Redesigning a three-helix minibinder against NADH-quinone oxidoreductase subunit C

The starting design is a 64-residue minibinder modelled against NADH-quinone oxidoreductase subunit C from Carboxydothermus, a subunit of a respiratory-chain enzyme. The structures shown and the binding effects reported are all products of computation; none has been measured.

Target sequence: MNINEVFNRLQGKYNVELNNEAIIVHVEELLKVLEEIKNMGFELLNNLTAVDYPPERFEVVYHLESFLNNYDIITVKTSIDRNNPRIPSAFSLWPSADWQEREVYDLMGIIFENHPNLTRVFLGEDFEGFPLRKDFKVQSNR
Starting design: QRRSEFEEFLAGLDEDEIRAYAESRQRIAYSADKENSPDADEELPERYFDVYYSAVRSGPERYR

Modelled complex:
Amino acid sequence: MNINEVFNRLQGKYNVELNNEAIIVHVEELLKVLEEIKNMGFELLNNLTAVDYPPERFEVVYHLESFLNNYDIITVKTSIDRNNPRIPSAFSLWPSADWQEREVYDLMGIIFENHPNLTRVFLGEDFEGFPLRKDFKVQSNR
Amino acid sequence: QRRSEFEEFLAGLDEDEIRAYAESRQRIAYSADKENSPDADEELPERYFDVYYSAVRSGPERYR
């Protein structure tokens, strides 16, 4: 099932857009849309990443892979407020979200609500800041 | 609290595996950013790699 077929099934039920080969969804409908896509056969969360667009927003990007037929991959994107960066956890849908969300929290500072253990996975708990943010200060530049 | 399977995975990485992981994550992050940022910094790919490499390298040391 390709991205156009997925989009067509969502369009009548949710407020979604198709743009640059990605399904754009408002964060308030994110989990429902992700669950619908999982139920269409996209059983693997291939990748989860985030992009910093200062000063206003982060964009969270999900790459979802189907085990059916052609092993299609579709992209889902949602934007969140950089000043209150909260998004629901996808752990209930894909267990591999556990560590992927911890990576994004660790490096970007996005809070994944209802994650079973949202702690830093790479950097120490006493590390100050989030080094993937574009305004992060590198100590060696002082 | 018990160490997760992912933390055990990190503890087992050697130097080549750490670099491979960091390179894979850097490509994904840069690709997403480059496509959405027409004013992308020319140093952005190296910055993404440096962040991921430094972060991932710290993981194995902490969990051994």
């Amino acid at each position: 099932m390709n991205i156009n077929e997925v989009f067509n099934r969502l369009q009548g039920k949710y407020n979604v857009e198709l743009n640059n080969e990605a399904i754009i969804v408002h964060v308030e409908e994110l989990l429902k849309v992700l669950e619908e896509i999982k139920n269409m056969g996209f059983e693997l969360l291939n990748n989860l990443t985030a992009v910093d667009y200062p000063p206003e927003r982060f964009e969270v990007v999900y790459h979802l892979e189907s085990f059916l037929n052609n092993y299609d991959i579709i992209t889902v994107k949602t934007s969140i407020d950089r000043n209150n960066p909260r998004i629901p956890s996808a752990f209930s849908l894909w267990p591999s979200a556990d560590w992927q969300e911890r990576e994004v929290y660790d490096l970007m500072g996005i809070i994944f609500e209802n994650h079973p253990n949202l702690t830093r996975v790479f950097l120490g708990e006493d590390f100050e800041g989030f080094p993937l943010r574009k305004d992060f200060k590198v100590q060696s530049n002082r | 609290q018990r160490r997760s399977e992912f933390e055990e995975f990190l503890a087992g990485l050697d130097e080549d595996e750490i670099r491979a992981y960091a390179e894979s994550r850097q490509r994904i992050a840069y690709s997403a950013d480059k496509e959405n940022s027409p004013d992308a910094d020319e140093e952005l790919p190296e910055r993404y790699f440096d962040v991921y490499y430094s972060a991932v390298r710290s993981g194995p040391e902490r969990y051994r």

The binder lays three helices and a loop over a mixed surface. From helix 1, Phe6 packs against target Trp99, Val121 and Phe122, Leu10 also meets Phe122, and Glu7 forms a salt bridge with target Arg102. Helix 2 brings Tyr21 and Arg25 to target Glu103, and Ile28 to Asn47 and Thr49. In the loop that follows, Asp33 pairs with target Lys134, while Asn36 hydrogen-bonds to Tyr53 and Glu59. Helix 3 covers an apolar stretch: Tyr48, Val51 and Tyr52 pack around target Leu132, Ala55 and Val56 touch Phe122, and Arg62 and Tyr63 hydrogen-bond to target backbone. Each variant below is compared with the best design so far, called the baseline.

1. The first variant carries Tyr52→Arg in helix 3. Tyr52 packs on target Glu103, Leu107 and Leu132. The substitution is computed to be strongly unfavorable, and the baseline stands. The model does not place the variant confidently, so its contacts are unknown. A likely reason is that a charged side chain is a poor replacement for an aromatic ring beside two leucines.

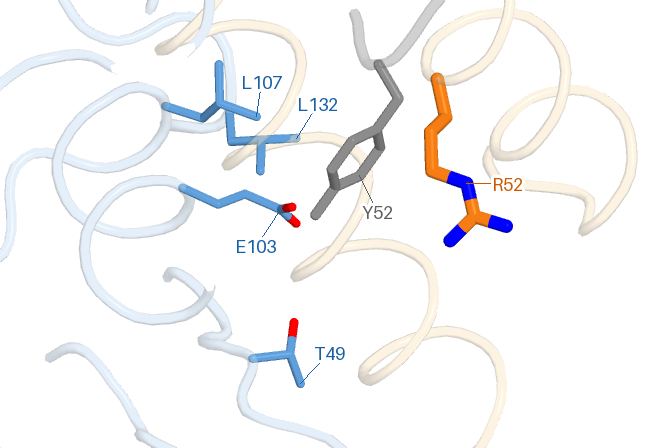
Close-up of Tyr52→Arg, laid onto the earlier design's pose, with the old side chain gray, the new one orange and target residues Thr49, Glu103, Leu107 and Leu132 blue. Here and below, any dashes link polar atoms that lie close in one sampled model; the text counts only contacts that most of the models share.

2. Two substitutions come together: Arg25→Met in helix 2 and Asp33→Glu in the loop. Arg25 hydrogen-bonds to target Asn47 and the backbone of Leu48 and pairs with Glu103; Asp33 packs on Val51 and pairs with Lys134. The variant is a poorer predicted binder and is not kept. Met25 makes only slight contact with Glu103, while Glu33 keeps the salt bridge but not the Val51 packing. Methionine's lack of charge probably contributes, though the pair leaves the two effects unseparated.

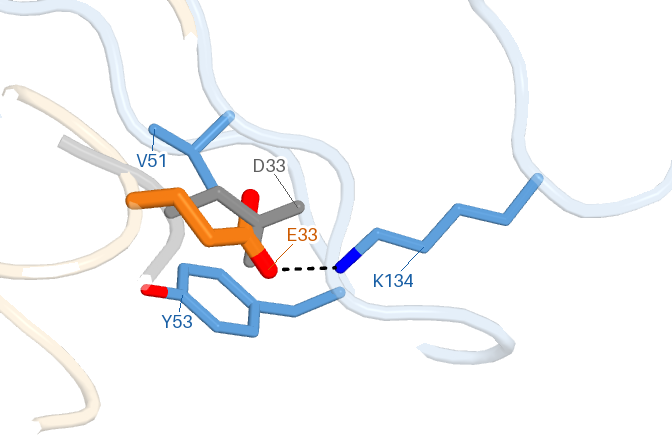
Close-up of Asp33→Glu, with target residues Val51, Tyr53 and Lys134.

3. Ala32→Tyr changes the end of helix 2, where the small alanine lies near target Thr49, Val51 and Tyr53 with little real contact. The predicted effect is negative, so Ala32 stays. Yet Tyr32 packs on target Val51, Glu59, Val61 and Lys77 and hydrogen-bonds to Glu59. Meanwhile Ile28 loses Thr49 and Asn36 loses its bond to Glu59. Perhaps the bulky ring disturbs its neighbors; the new contacts alone would not suggest this result.

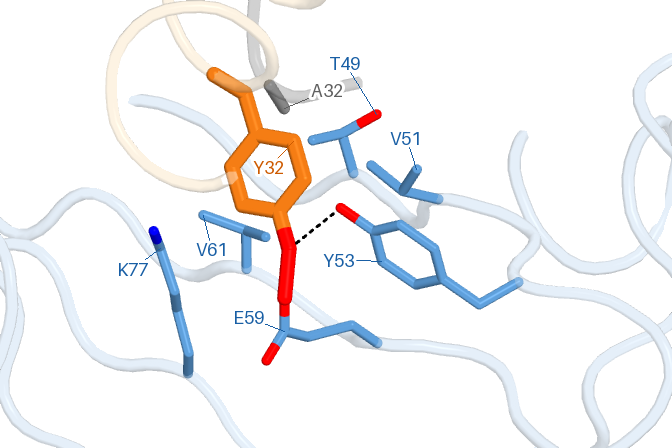
Close-up of Ala32→Tyr, with target residues Thr49, Val51, Tyr53, Glu59, Val61 and Lys77.

4. Asp33→Glu returns, now with Ala55→Ile in helix 3. Asp33 packs on target Val51 and pairs with Lys134; Ala55 packs on Phe122. Together the substitutions are predicted to diminish binding, and neither is carried forward. No reliable placement is available to show what the new side chains touch. The extra bulk at position 55 may fit poorly, but the blame cannot be divided between the two.

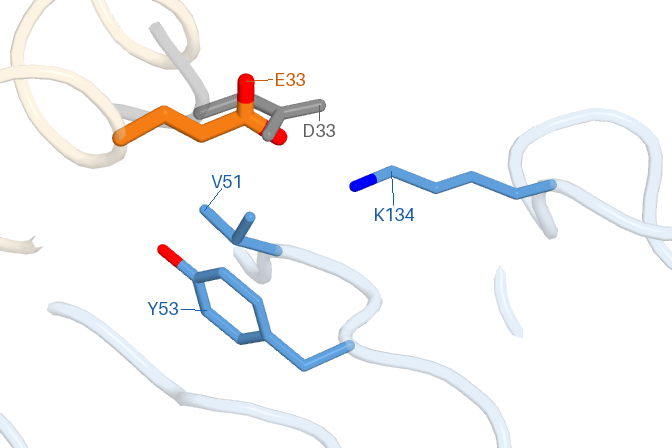
Close-up of Asp33→Glu, with target residues Val51, Tyr53 and Lys134.

5. Arg47→Val lies at the start of helix 3, where the arginine side chain hydrogen-bonds to the backbone of target Pro131. This is predicted to be very harmful, and Arg47 remains. The modelled complex is too uncertain to read contacts from. Valine cannot form a side-chain hydrogen bond, which plausibly accounts for part of the loss.

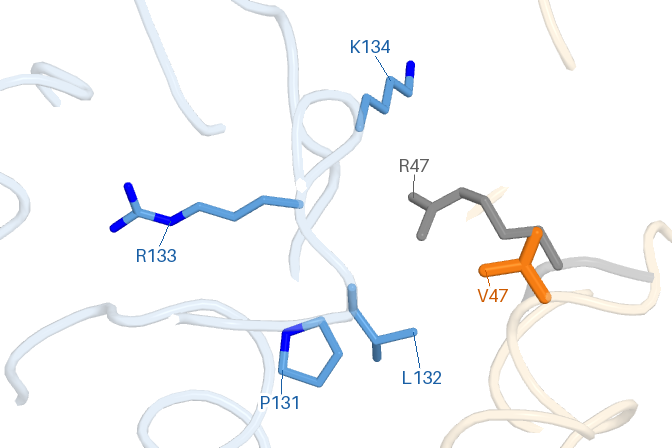
Close-up of Arg47→Val, with target residues Pro131, Leu132, Arg133 and Lys134.

6. Phe6→Ile alters helix 1. Phe6 packs on target Trp99, Val121 and Phe122. The variant is a much poorer predicted binder, so the baseline is unchanged. Again the model settles on no dependable arrangement. Isoleucine is still greasy but has no aromatic ring to set against Trp99 and Phe122, a probable cause.

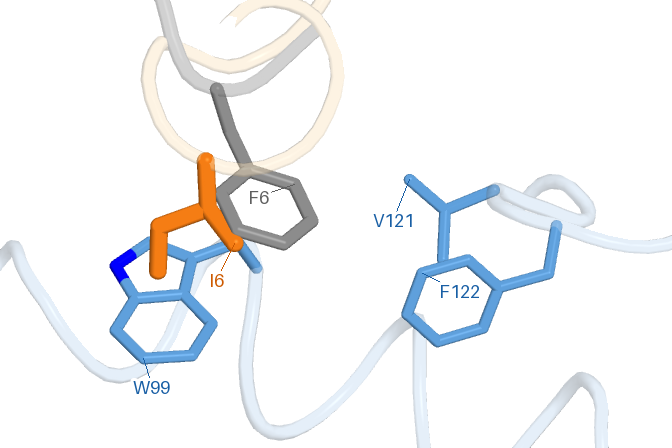
Close-up of Phe6→Ile, laid onto the earlier design's pose, with target residues Trp99, Val121 and Phe122.

7. Ala29→Ile sits in helix 2, where alanine only grazes target Thr49. The substitution is predicted to boost binding, and Ile29 joins the baseline. It packs on target Leu132, the Asp33 backbone gains a hydrogen bond to Tyr53, and Arg47 now reaches Lys134. The larger apolar side chain likely fills space that alanine leaves open.

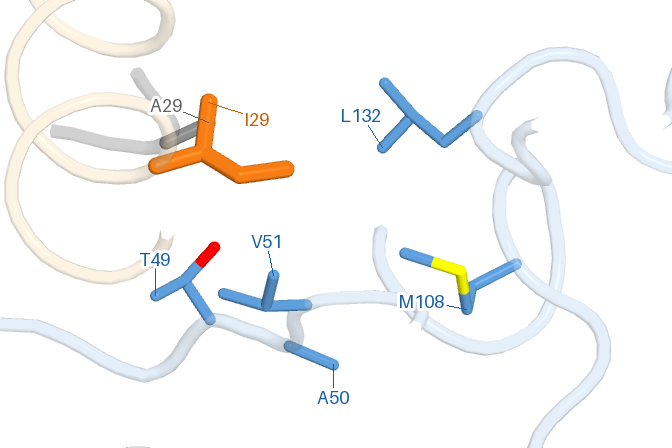
Close-up of Ala29→Ile, with target residues Thr49, Ala50, Val51, Met108 and Leu132.

8. Val51→Ile is a small enlargement in helix 3, where Val51 packs on target Pro131 and Leu132. It is predicted to be harmless but brings no gain, so Val51 stays. Ile51 packs on the same two residues. Ser58 gains a hydrogen bond to the backbone of Phe122, while Arg47 loses its contacts with Lys134. The similar size and polarity of the two side chains probably explain the even result.

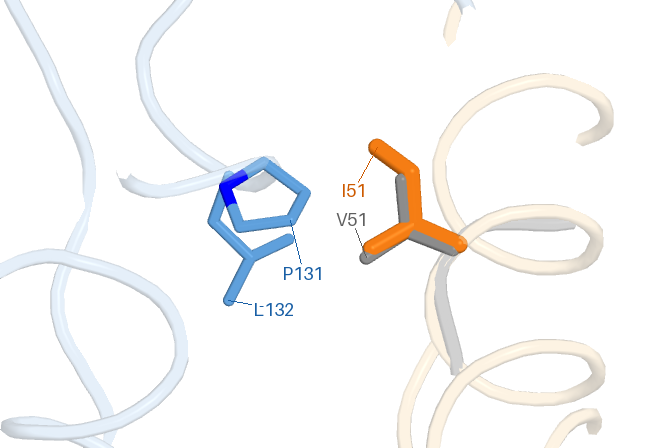
Close-up of Val51→Ile, with target residues Pro131 and Leu132.

9. Pro60→Ala falls near the end of helix 3, at a residue with no steady target contact. The predicted effect is positive, and Ala60 is carried forward. Ala60 does not touch the target either, but next to it Gly59 gains a backbone-to-backbone hydrogen bond with Phe122, and Ala55 now packs on Leu123. Alanine generally suits a helix better than proline, so the benefit may be indirect.

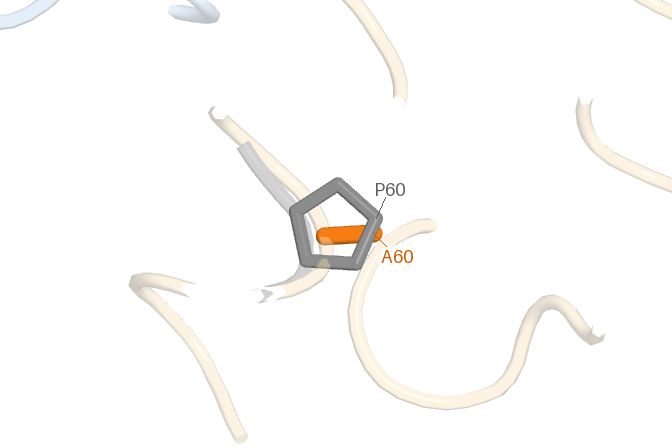
Close-up of Pro60→Ala, with no target residue close enough to be drawn.

10. Ser37→Tyr in the loop is paired with Tyr63→Phe in helix 3. Ser37 makes only faint contact with target Tyr53; Tyr63 packs on Val121 and hydrogen-bonds to its backbone. Computation finds almost no net change, and the baseline keeps both original residues. Tyr37 finds no steady partner, and Phe63, lacking the hydroxyl, just grazes Val121. Ser58 gains a bond to the Phe122 backbone, which may offset the loss.

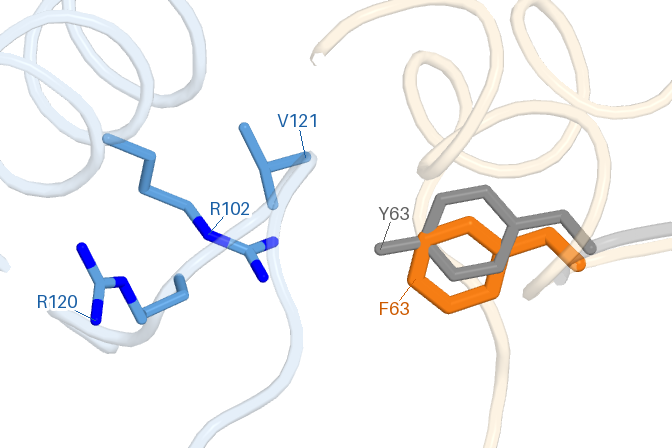
Close-up of Tyr63→Phe, with target residues Arg102, Arg120 and Val121.

11. Val51→Ile is tried again, now beside Ala60. Val51 still packs on target Pro131 and Leu132. The variant is predicted to bind about as well as the baseline, which is retained. Ile51 meets the same pair, and no other contact changes, consistent with a near-equivalent apolar swap.

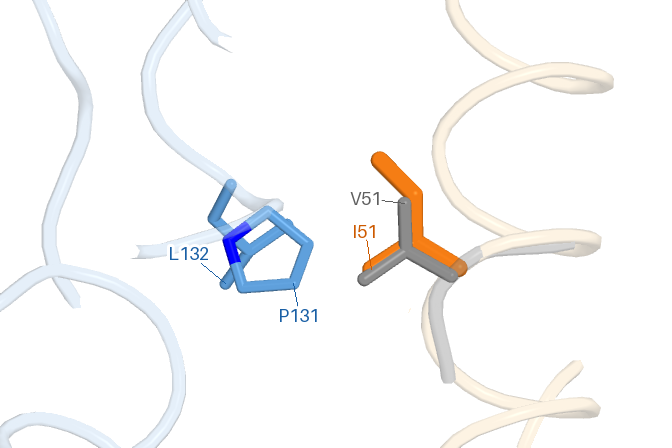
Close-up of Val51→Ile, with target residues Pro131 and Leu132.

12. Phe6→Met in helix 1 is combined with Ala55→Lys in helix 3. Phe6 packs on target Trp99, Val121 and Phe122; Ala55 on Phe122 and Leu123. The combination is computed to be highly unfavorable and is dropped. Met6 keeps only Trp99. Lys55 touches Leu107, Leu123 and Pro131, while Tyr21 loses Phe122 and Gly59 its backbone bond. Losing the ring at position 6 probably hurts, but the share due to Lys55 is unresolved.

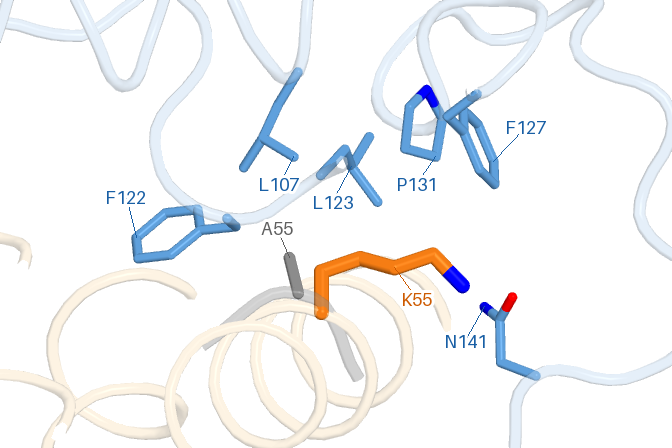
Close-up of Ala55→Lys, with target residues Leu107, Phe122, Leu123, Phe127, Pro131 and Asn141.

13. Ile28→Met changes a helix 2 residue that packs on target Thr49. Predicted binding is essentially unaltered, and Ile28 stays. Met28 packs on Asn47 instead. One modest apolar contact seems to be exchanged for another.

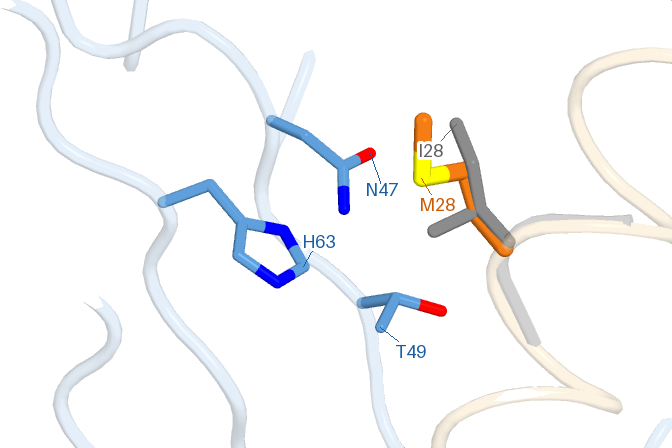
Close-up of Ile28→Met, with target residues Asn47, Thr49 and His63.

14. Arg25→His in helix 2 accompanies Asn36→Ser in the loop. Arg25 hydrogen-bonds to target Asn47 and the Leu48 backbone and pairs with Glu103; Asn36 hydrogen-bonds to Tyr53 and Glu59. The pair is predicted to be neutral, so neither is adopted. His25 has only weak contact with Asn47 and Glu103, whereas Ser36 keeps Glu59 and packs on Tyr53. The polar loop contact largely survives, but the contacts do not explain why losing those of Arg25 costs so little here.

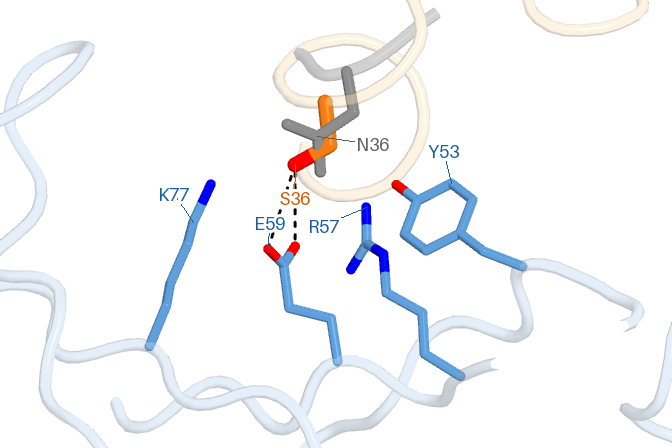
Close-up of Asn36→Ser, with target residues Tyr53, Arg57, Glu59 and Lys77.

15. Ile29→Phe revisits helix 2, where Ile29 packs on target Leu132. The larger residue is predicted to be harmful, and Ile29 remains. Phe29 packs on Thr49, Glu103, Val104 and Leu132, but Tyr21 loses its bond to Glu103, Arg25 its bond to the Leu48 backbone, and the Asp33 backbone its bond to Tyr53. The ring is probably too large to fit without disturbing these polar contacts.

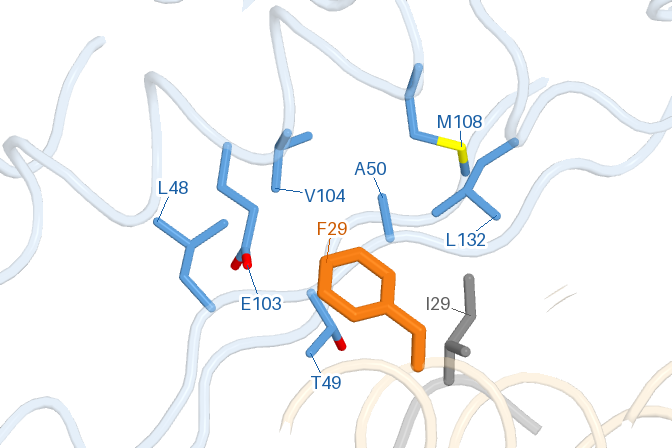
Close-up of Ile29→Phe, with target residues Leu48, Thr49, Ala50, Glu103, Val104, Met108 and Leu132.

16. Ile28→Val trims the helix 2 residue that packs on target Thr49. The predicted effect is negligible, and the baseline holds. Val28 packs on Asn47 and Thr49, though the Asp33 backbone loses its bond to Tyr53. Both side chains are apolar and branched, which fits the small difference.

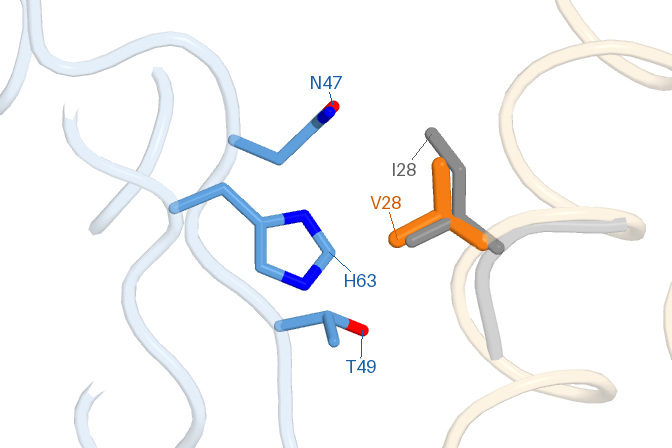
Close-up of Ile28→Val, with target residues Asn47, Thr49 and His63.

17. Tyr52→Arg is tested again in the updated baseline, where Tyr52 hydrogen-bonds to target Glu103 and packs on it, Leu107 and Leu132. Predicted binding falls sharply, and Tyr52 is retained. This time a contact is visible: Arg52 forms a salt bridge with Glu103, but the packing on both leucines is gone. The charge pair apparently does not repay that apolar loss.

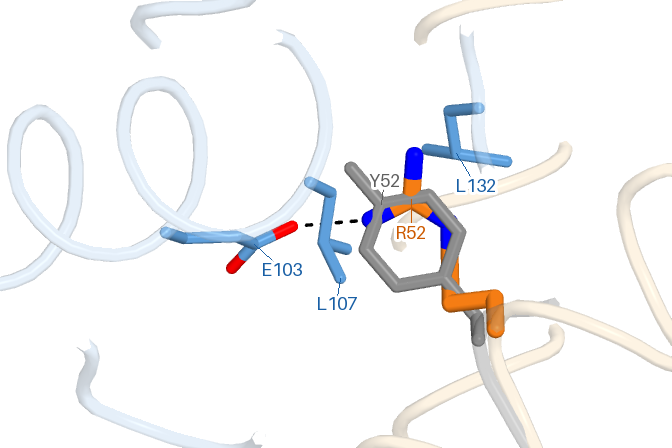
Close-up of Tyr52→Arg, with target residues Glu103, Leu107 and Leu132.

18. Tyr52→His is joined by Arg62→Lys, both in helix 3. Tyr52 bonds to target Glu103 and packs on Leu107 and Leu132; Arg62 hydrogen-bonds to the Phe122 backbone. The double variant is a better predicted binder, and both substitutions enter the baseline. His52 keeps the Glu103 bond and both leucines, and Lys62 bonds to the backbones of Phe122 and Leu123. Histidine's smaller, polar aromatic ring appears compatible with this mixed site, though the gain cannot be assigned to either change.

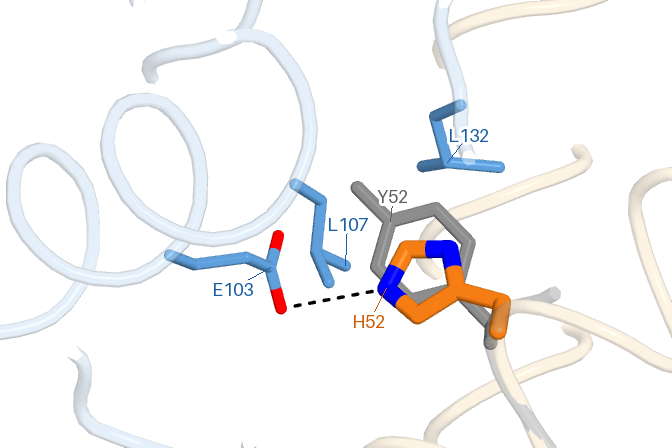
Close-up of Tyr52→His, with target residues Glu103, Leu107 and Leu132.

19. Ser4→Thr, before helix 1, comes with Gln26→Ser in helix 2. Ser4 lies at the edge of target Arg102, and Gln26 at the edge of Leu132. Together they are computed to be unfavorable and are not kept. Thr4 is no closer to Arg102, and Ser26 has no steady contact. Lys34 loses its backbone bond to Tyr53. Shortening Gln26 may matter, but these small direct changes do not clearly explain the result.

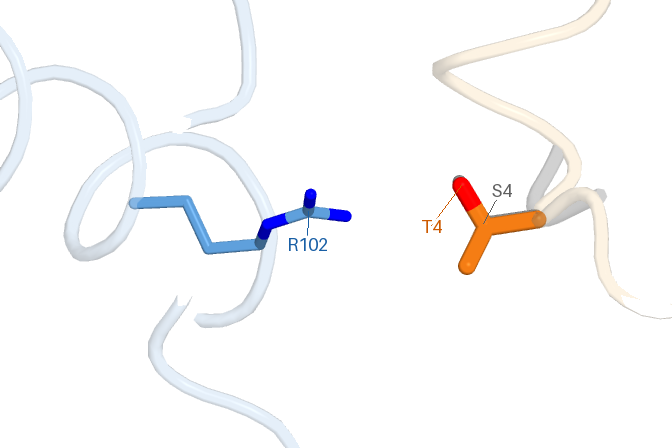
Close-up of Ser4→Thr, with target residue Arg102.

The overall best design is the baseline left after variant 18. It carries Ala29→Ile, Tyr52→His, Pro60→Ala and Arg62→Lys, and is a far better predicted binder than the starting design.

Final design: QRRSEFEEFLAGLDEDEIRAYAESRQRIIYSADKENSPDADEELPERYFDVHYSAVRSGAEKYR

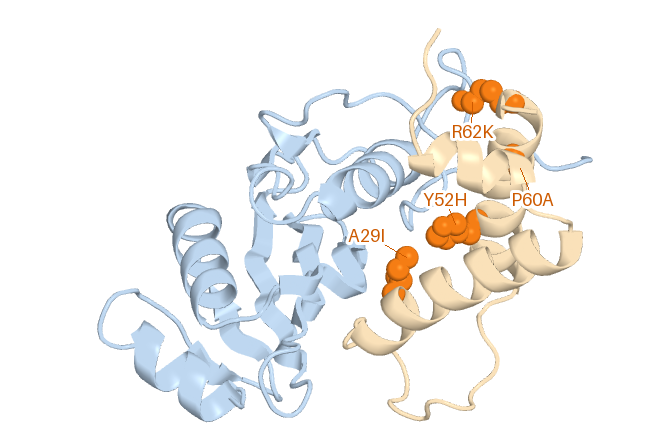
The whole final complex, with the target pale blue, the binder pale orange and the side chains that differ from the start shown as orange spheres.

What this target wants from a binder, as far as the predictions go, is an apolar core with well-placed polar groups around it. Position 6 favors phenylalanine against target Trp99, Val121 and Phe122: isoleucine alone is strongly disfavored, and methionine fares badly alongside Lys55. Position 52 calls for an aromatic side chain that can also bond to Glu103. Tyrosine serves, histidine is favored together with Lys62, and arginine is heavily disfavored both times.

Position 29 favors a mid-sized apolar residue, with isoleucine ahead of both alanine and phenylalanine. Positions 28 and 51 need apolar side chains but are forgiving about their exact shape. Position 32 is better left small, and position 60 favors alanine over proline despite making no steady contact.

Among the polar positions, Arg47 is worth keeping, since valine is strongly disfavored. Position 62 suits a positively charged side chain that reaches the target backbone, but lysine's own contribution is untested. Asp33 pairs with target Lys134; glutamate there appears only in losing pairs, so caution is reasonable but not proven. The same doubt covers isoleucine or lysine at position 55 and the changes at positions 4 and 26. Arg25 is also unsettled, because methionine and histidine were each tried only with a second change, with different results.

The main things to avoid are a charge placed against the leucines at position 52, loss of the ring at position 6, and added bulk that gains contacts while disturbing its neighbors.